# A minibinder against alcohol dehydrogenase [NADP(+)]

Target, alcohol dehydrogenase [NADP(+)]: LVRALGLSNFNRRQIDDVLSVASVRPAVLQVECHPYLVQNELIAHCQAHGLEVTAYSPLGSFDRAWRDPDEPVLLEEPVVLALAEKYGRSPAQILLRWQVQRKVICIPKSVTPSRILQNIQVFDFTISPEEMKQLDALNKNLRYIVPLLKVDGRKIPRDAGHPLYPFNDPY

Starting binder: GLQPLPPVPFFDDDDDLRFVNIFVDDDGKVHVVVSDDADDYDEDDLVVVPDGGSVDVDNVTVYTFGPPAIFLFR

Modelled complex:
Amino acid sequence: LVRALGLSNFNRRQIDDVLSVASVRPAVLQVECHPYLVQNELIAHCQAHGLEVTAYSPLGSFDRAWRDPDEPVLLEEPVVLALAEKYGRSPAQILLRWQVQRKVICIPKSVTPSRILQNIQVFDFTISPEEMKQLDALNKNLRYIVPLLKVDGRKIPRDAGHPLYPFNDPY
Amino acid sequence: GLQPLPPVPFFDDDDDLRFVNIFVDDDGKVHVVVSDDADDYDEDDLVVVPDGGSVDVDNVTVYTFGPPAIFLFR
């Protein structure tokens, strides 16, 4: 018997295909998710079908060695900084609390004890509904993590031309 | 060079948390290894996942039709 454990980087159509043929429904979908890529429609679809959503790069993958110097830095986003100041929290705590309030699971990488303690302290405050909408409105469909190939010195998405590439659909 | 993708967590047959660590090379091929801790793995244990195919590692099957999409099952 095939037991589906989970999916990563599937779009809605691809999720539906798995659901239509799986004898055991996948429990989780892992996708990039943060205020610059809010994933509202995909998350709603998953949750309506009993799939948990796990966010990767919830802090915007600021520590990538290959980071584009022109890309926006999520941890420096003015709305995030303003909320961090208002609530007396770190920008990371604001970003993680936003996921918690959307019922999205996140396991941010942390190799330092002080950072682990900050992550633990995301369950003792609540971002207001209006402020959650402000964070959602930051969406710009920005994917920090996409496989790339070099073409004439430029980096382009390797597989965007394939019929099964998940990120050509709206969600 | 290998470009890392976020590890995909799963629970093994004993309900212990494990991770599939995922990398994409310069040719666009997916490489995987299973570990007990995210990002704590032996690079010599990486296995290539064929495009449109699967590989069995540590009692989990890893399937991809091409990066970045991953399906885990057993």

All structures here are modelled, and all binding outcomes are predicted from them rather than measured.

## Around target Asn9 and Arg158

Round 1 makes the binder swaps Gly28Asp/Pro67Glu. The Gly28 backbone hydrogen-bonds to target Arg158, and Pro67 rests against target Arg158 and Asp159. The pair is predicted to impair binding severely. No reliable complex emerges to explain this, though two new acids near Asp159 may be unfavorable.

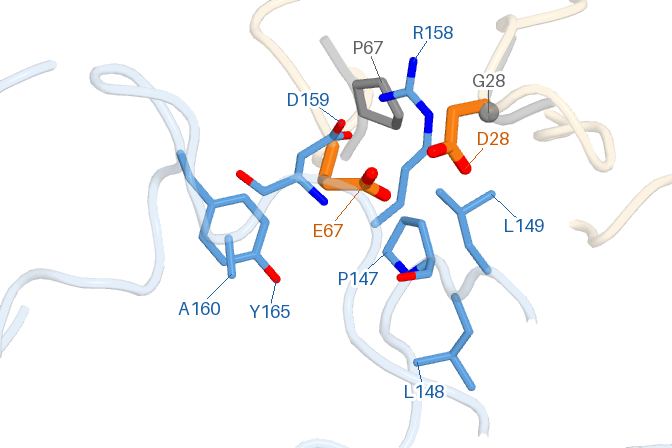
Gly28Asp/Pro67Glu overlaid on the parent's pose, with old side chains gray, new ones orange, and target residues, including Arg158 and Asp159, blue. Each close-up shows one of several predicted models, with close polar atoms joined by dashes; the discussion ignores those that don't recur across predictions.

Round 2 tries Ala38Pro/Pro68Asn. Loop residue Ala38 has no lasting target contact, while Pro68, in the last strand, touches target Asn9, Pro147 and Tyr165 through Phe167. By the model, this variant is more likely to bind, and it becomes the parent. The binder shifts, and Asn68 hydrogen-bonds to target Gln14 and the Asn9 backbone while lying against Phe10. These bonds may explain the gain, although Pro38, still off the interface, could contribute indirectly.

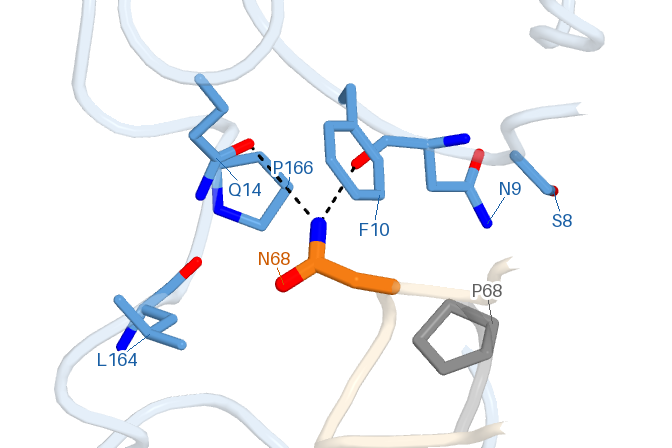
Pro68Asn beside target Asn9, Phe10 and Gln14, with the earlier binder overlaid on the new pose.

Round 3 introduces Gly66Glu/Asn68Val. The backbone of loop residue Gly66 bonds to target Arg158 and His162, and Asn68 holds target Asn9 and Gln14. The swaps are predicted to be very damaging. The model cannot place the variant reliably; plausibly, valine forfeits the side-chain hydrogen bonds, or the loop needs glycine's flexibility.

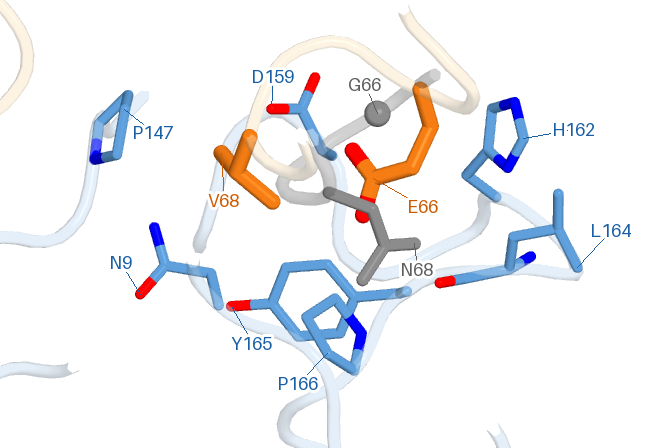
Gly66Glu/Asn68Val near target Asn9, Asp159 and His162.

## From target Ile107 to Thr112

Round 4 brings Arg18Asn/Asp39Lys. Arg18, in the second strand, has no steady target partner, and loop residue Asp39 only grazes target Thr112. The change is predicted to improve binding, and both swaps carry forward. Asn18 stays clear and Lys39 merely brushes target Ser110, so direct contacts explain little. New packing elsewhere may matter: binder Pro7, Leu17 and Phe71 now meet target Lys109, Ile107 and Gly6, respectively.

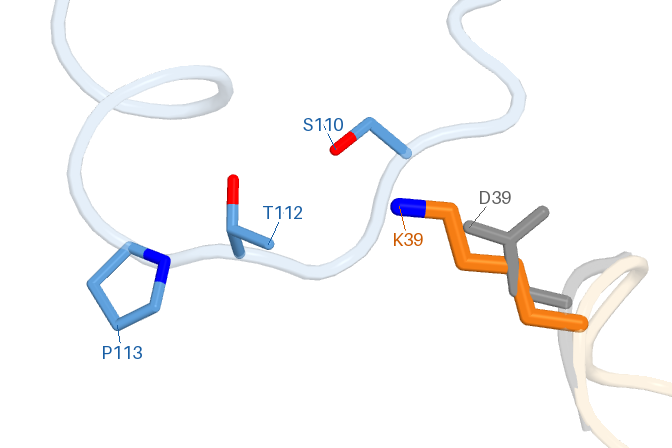
Asp39Lys near target Ser110, Thr112 and Pro113.

Round 5 combines Pro9Ala/Gly28Asp. Pro9, in the first strand, sits against target Ile107, and Gly28 skims target Leu149 and Arg158. The model finds this variant far less likely to bind. Without a dependable pose, neither lost proline packing nor the added acid can be singled out.

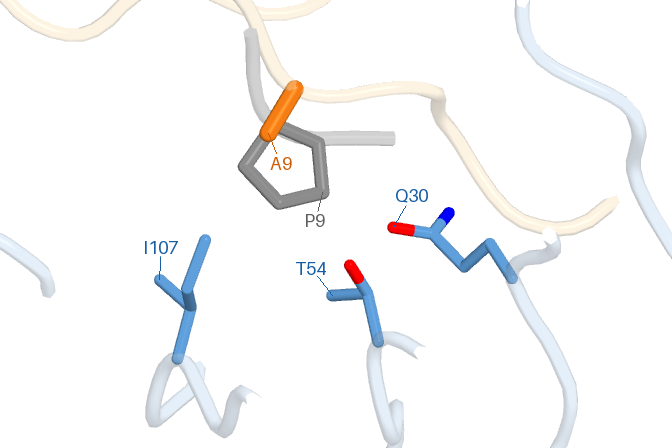
Pro9Ala with target Gln30, Thr54 and Ile107.

## Target Asp159 and the Ile107 patch

Round 6 tests Val48Glu/Pro67Glu. Loop residue Val48 lies off the interface; Pro67 bonds through its backbone to target Asn9 and nestles among Asp159, His162, Tyr165 and Pro166. Predicted binding falls sharply. Glu67 keeps the backbone bond but brings its negative charge near Asp159, a possible cost when nothing offsets it. Glu48 finds no target partner.

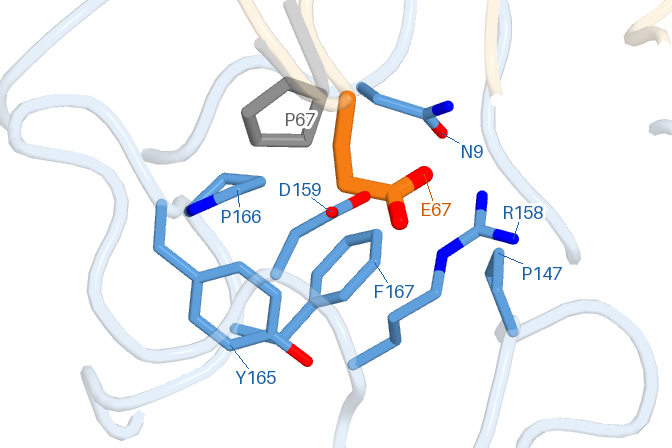
Pro67Glu among target Asn9, Asp159, Tyr165 and Pro166.

Round 7 applies Pro9Ala/Pro67Glu, replacing the prolines that touch target Ile107 and Asp159. This is predicted to be highly damaging. Ala9 scarcely reaches Ile107, Glu67 again approaches Asp159, and binder Pro7 and Asp26 let go of target Lys109 and Lys150. Looser packing and repulsion probably both contribute.

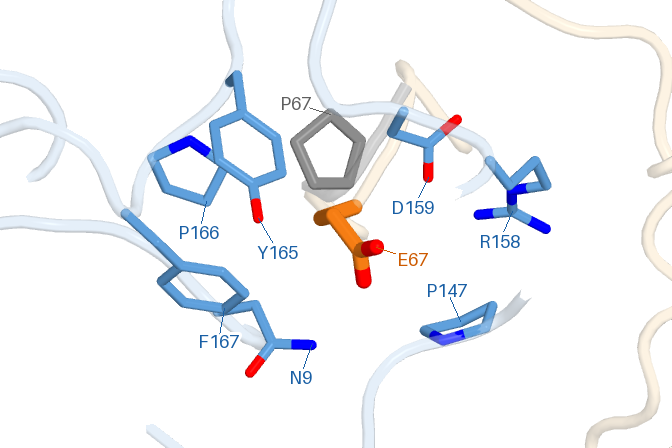
Pro67Glu with target Pro147, Asp159 and Phe167.

Round 8 makes the swaps Pro9Ala/Val30Arg. Pro9 leans on target Ile107, and Val30, in the third strand, lightly touches target Arg158. Binding becomes much less likely, by the model. Arg30 lands near the equally positive Arg158, Ala9 retains little contact, and binder Gln3, Leu5 and Pro7 lose contacts, suggesting a loosened N-terminal segment.

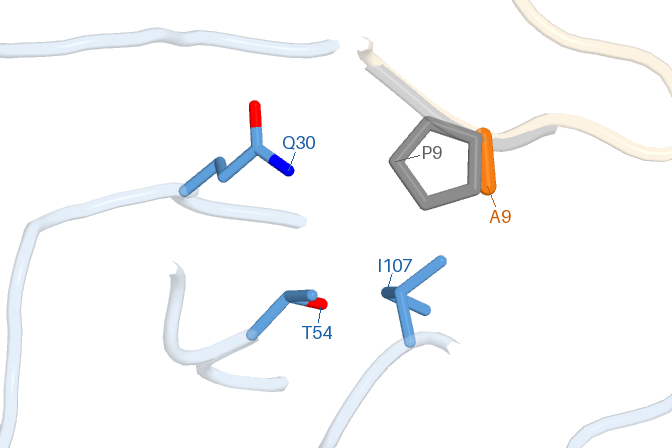
Pro9Ala beside target Ile107, with Gln30 and Thr54 also drawn.

## Target Phe10 and the neighboring loops

Round 9 tries Gly66Gln/Ile70Asp. The Gly66 backbone bonds to target Arg158, while Ile70, in the last strand, covers target Leu5 and Phe10. A large loss of binding is predicted, with no trustworthy pose. Aspartate probably suits that hydrophobic surface poorly, and losing Gly66 may also hurt.

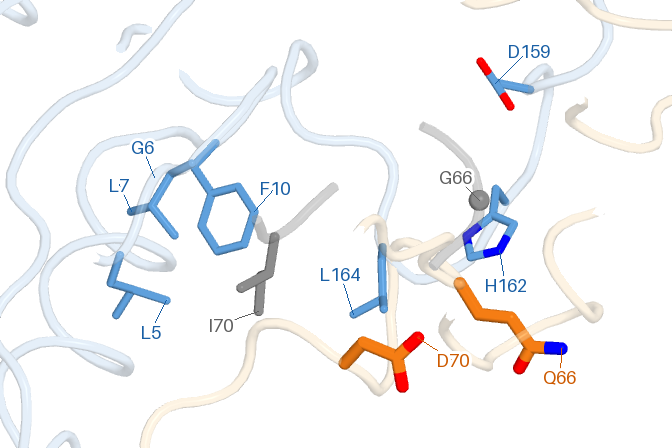
Gly66Gln/Ile70Asp overlaid on the parent's pose, near target Leu5, Phe10 and His162.

Round 10 combines Val30Arg/Pro67Glu. Val30 grazes target Arg158, and Pro67 lies against target Asp159, His162, Tyr165 and Pro166. The combination is predicted to be advantageous and becomes the parent. Arg30 forms a salt bridge with Asp159, while Glu67 keeps the backbone bond to target Asn9 and contacts Asp159 and Tyr165 through Phe167. Each swap fares badly with other partners, which suggests that they compensate for one another, with arginine offsetting the neighboring acids.

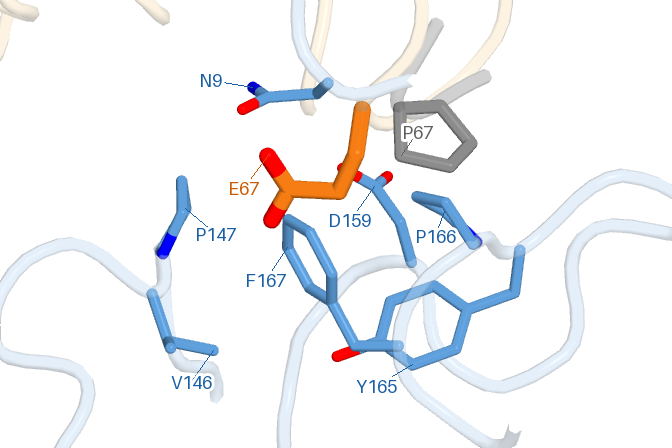
Pro67Glu beside target Asn9, Asp159, Tyr165 and Phe167.

Round 11 introduces Val24Arg/Phe65Ile. Val24, in the second strand, contacts target Pro147; Phe65, in the fifth, spans target Phe10 and Leu164. The swaps are predicted to impair binding greatly. Arg24 pairs with target Asp159 close to the positive Arg158, and binder Arg30 loses its bridge. Ile65 touches target His162 and Leu164 but misses Phe10. Competing arginines or lost aromatic packing could be responsible.

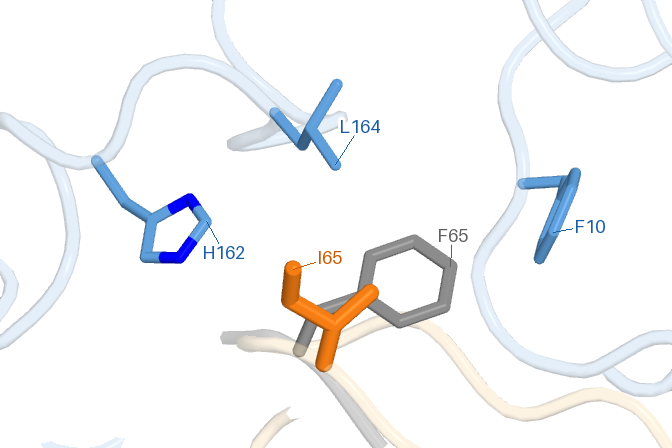
Phe65Ile with target Phe10, His162 and Leu164.

Round 12 tests Val24Ile/Ala69Ser. Val24 rests on target Pro147, and Ala69 pairs backbone to backbone with target Ser8. This variant is less likely to bind, by the model. Both contacts persist, binder Ile70 gains target Leu5, and Asn68 leaves target Pro166. These small changes offer no clear explanation.

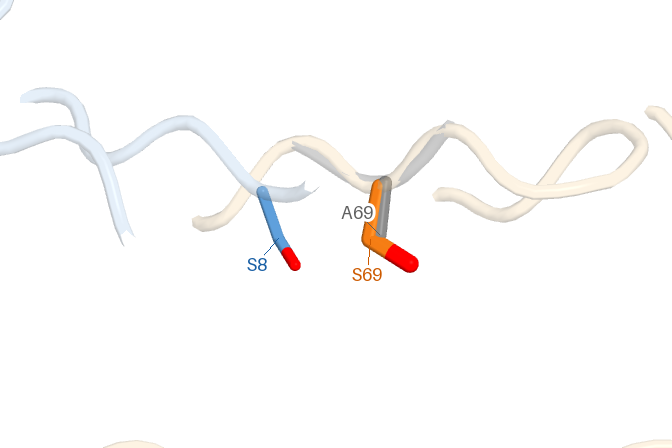
Ala69Ser next to target Ser8.

## Around the binder's N-terminal segment

Round 13 applies Leu5Ile/Ile22Arg. Binder Leu5, in a loop, brushes target Ile145 and Pro147, while Ile22, in the second strand, makes no lasting contact. The pair is predicted to be strongly damaging. Ile5 grazes only Pro147, and Arg22 hydrogen-bonds to target Gln30. That bond may not repay the cost of accommodating a long, charged side chain, or isoleucine's branching may disturb the loop.

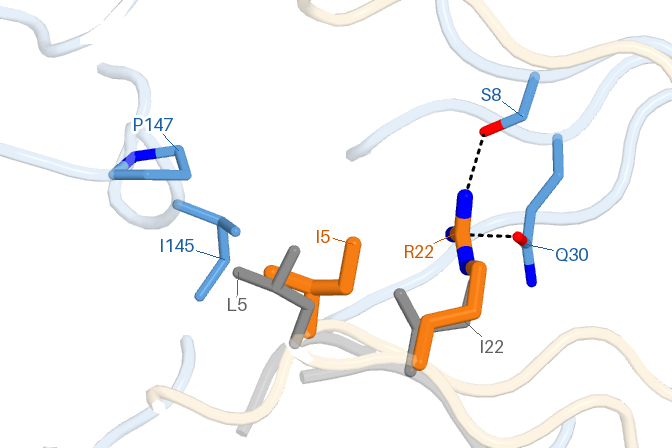
Leu5Ile/Ile22Arg with target Ser8, Gln30, Ile145 and Pro147.

Round 14 makes Pro9Ala/Gly28Asp in the current parent, where Pro9 meets target Ile107 and Gly28 skims target Arg158. Predicted binding drops steeply. Ala9 still reaches Ile107, and Asp28 gains a salt bridge to Arg158 but sits near target Asp159. Repulsion or altered backbone preferences may outweigh the bridge.

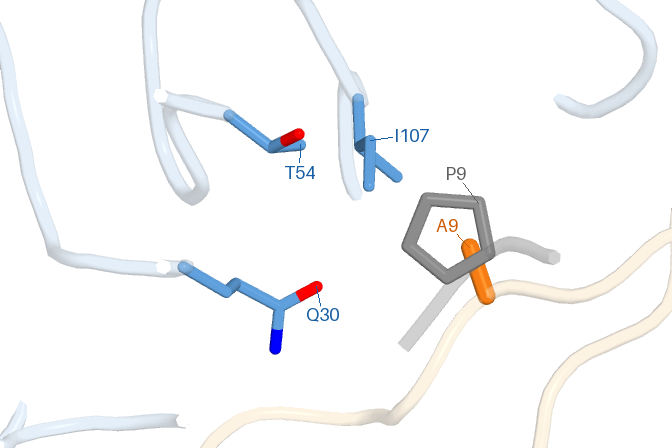
Pro9Ala near target Gln30, Thr54 and Ile107.

Round 15 brings Leu5Ile/Lys39Asp. Binder Leu5 lightly touches target Ile145 and Pro147, as Lys39 does target Lys109. The model makes this variant far less likely to bind. Asp39 forms a salt bridge with Lys109, yet Ile5 again misses Ile145, and binder Phe11 loses its backbone bond to target Arg3. The contacts hardly account for so large a decline.

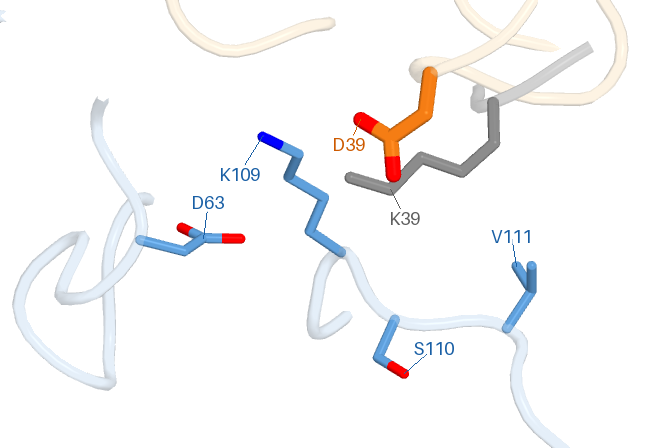
Lys39Asp near target Asp63, Lys109 and Ser110.

Round 16 tries Pro9Ala/His31Val. Pro9 lies on target Ile107, and His31, in the third strand, has no steady target partner. The swaps are predicted to impair binding severely. Neither new residue holds the target, and binder Pro6, Asp26 and Arg30 lose their contacts with target Ile145, Arg158 and Asp159, suggesting a disturbance that spreads across the interface.

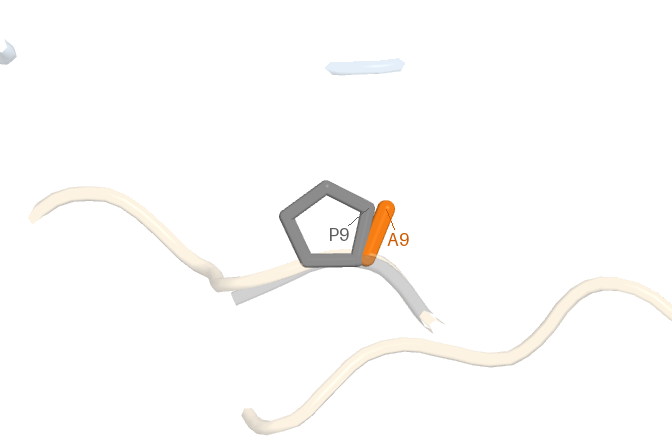
Pro9Ala, with the parent overlaid on the new pose and no target residue near enough to draw.

## The whole interface

The best design by prediction comes from round 10. It carries Arg18Asn/Val30Arg/Ala38Pro/Asp39Lys/Pro67Glu/Pro68Asn, has a confidently modelled interface, and is predicted to be far more likely to bind than the start.

Final binder: GLQPLPPVPFFDDDDDLNFVNIFVDDDGKRHVVVSDDPKDYDEDDLVVVPDGGSVDVDNVTVYTFGENAIFLFR

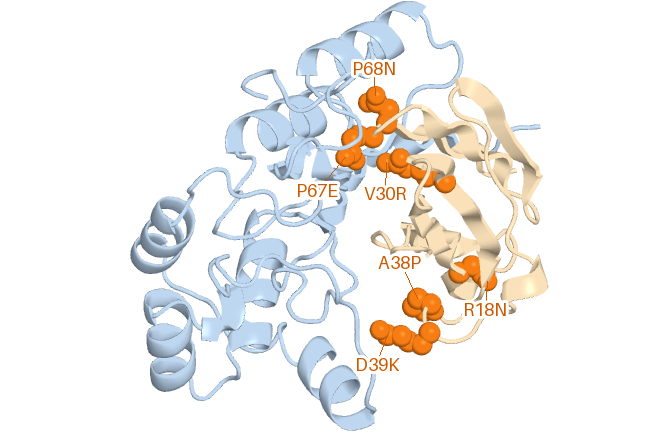
The final complex, with the target pale blue, the binder pale orange, and side chains that differ from the start shown as orange spheres.

The predictions favor a binder strand, Ala69 to Arg74, whose backbone pairs with target Arg3 to Ser8. Hydrophobic side chains support it: binder Phe65 and Ile70 cover target Phe10, and Leu72 covers target Val2 and Leu5. Elsewhere, binder Pro9, Leu17 and Phe19 surround target Ile107, and Val24 meets target Pro147.

Among polar features, the model favors an amide at binder position 68 that reaches target Asn9 and Gln14, and accepts Glu67 only alongside Arg30, which bridges to target Asp159.

Because the swaps come in pairs, individual blame is uncertain. Still, the predictions favor keeping binder Leu5, Pro9, Gly28 and Gly66, and avoiding charges at positions 22, 24, 28 and 70. A new salt bridge is not enough by itself, as several variants gain one while their predicted binding falls.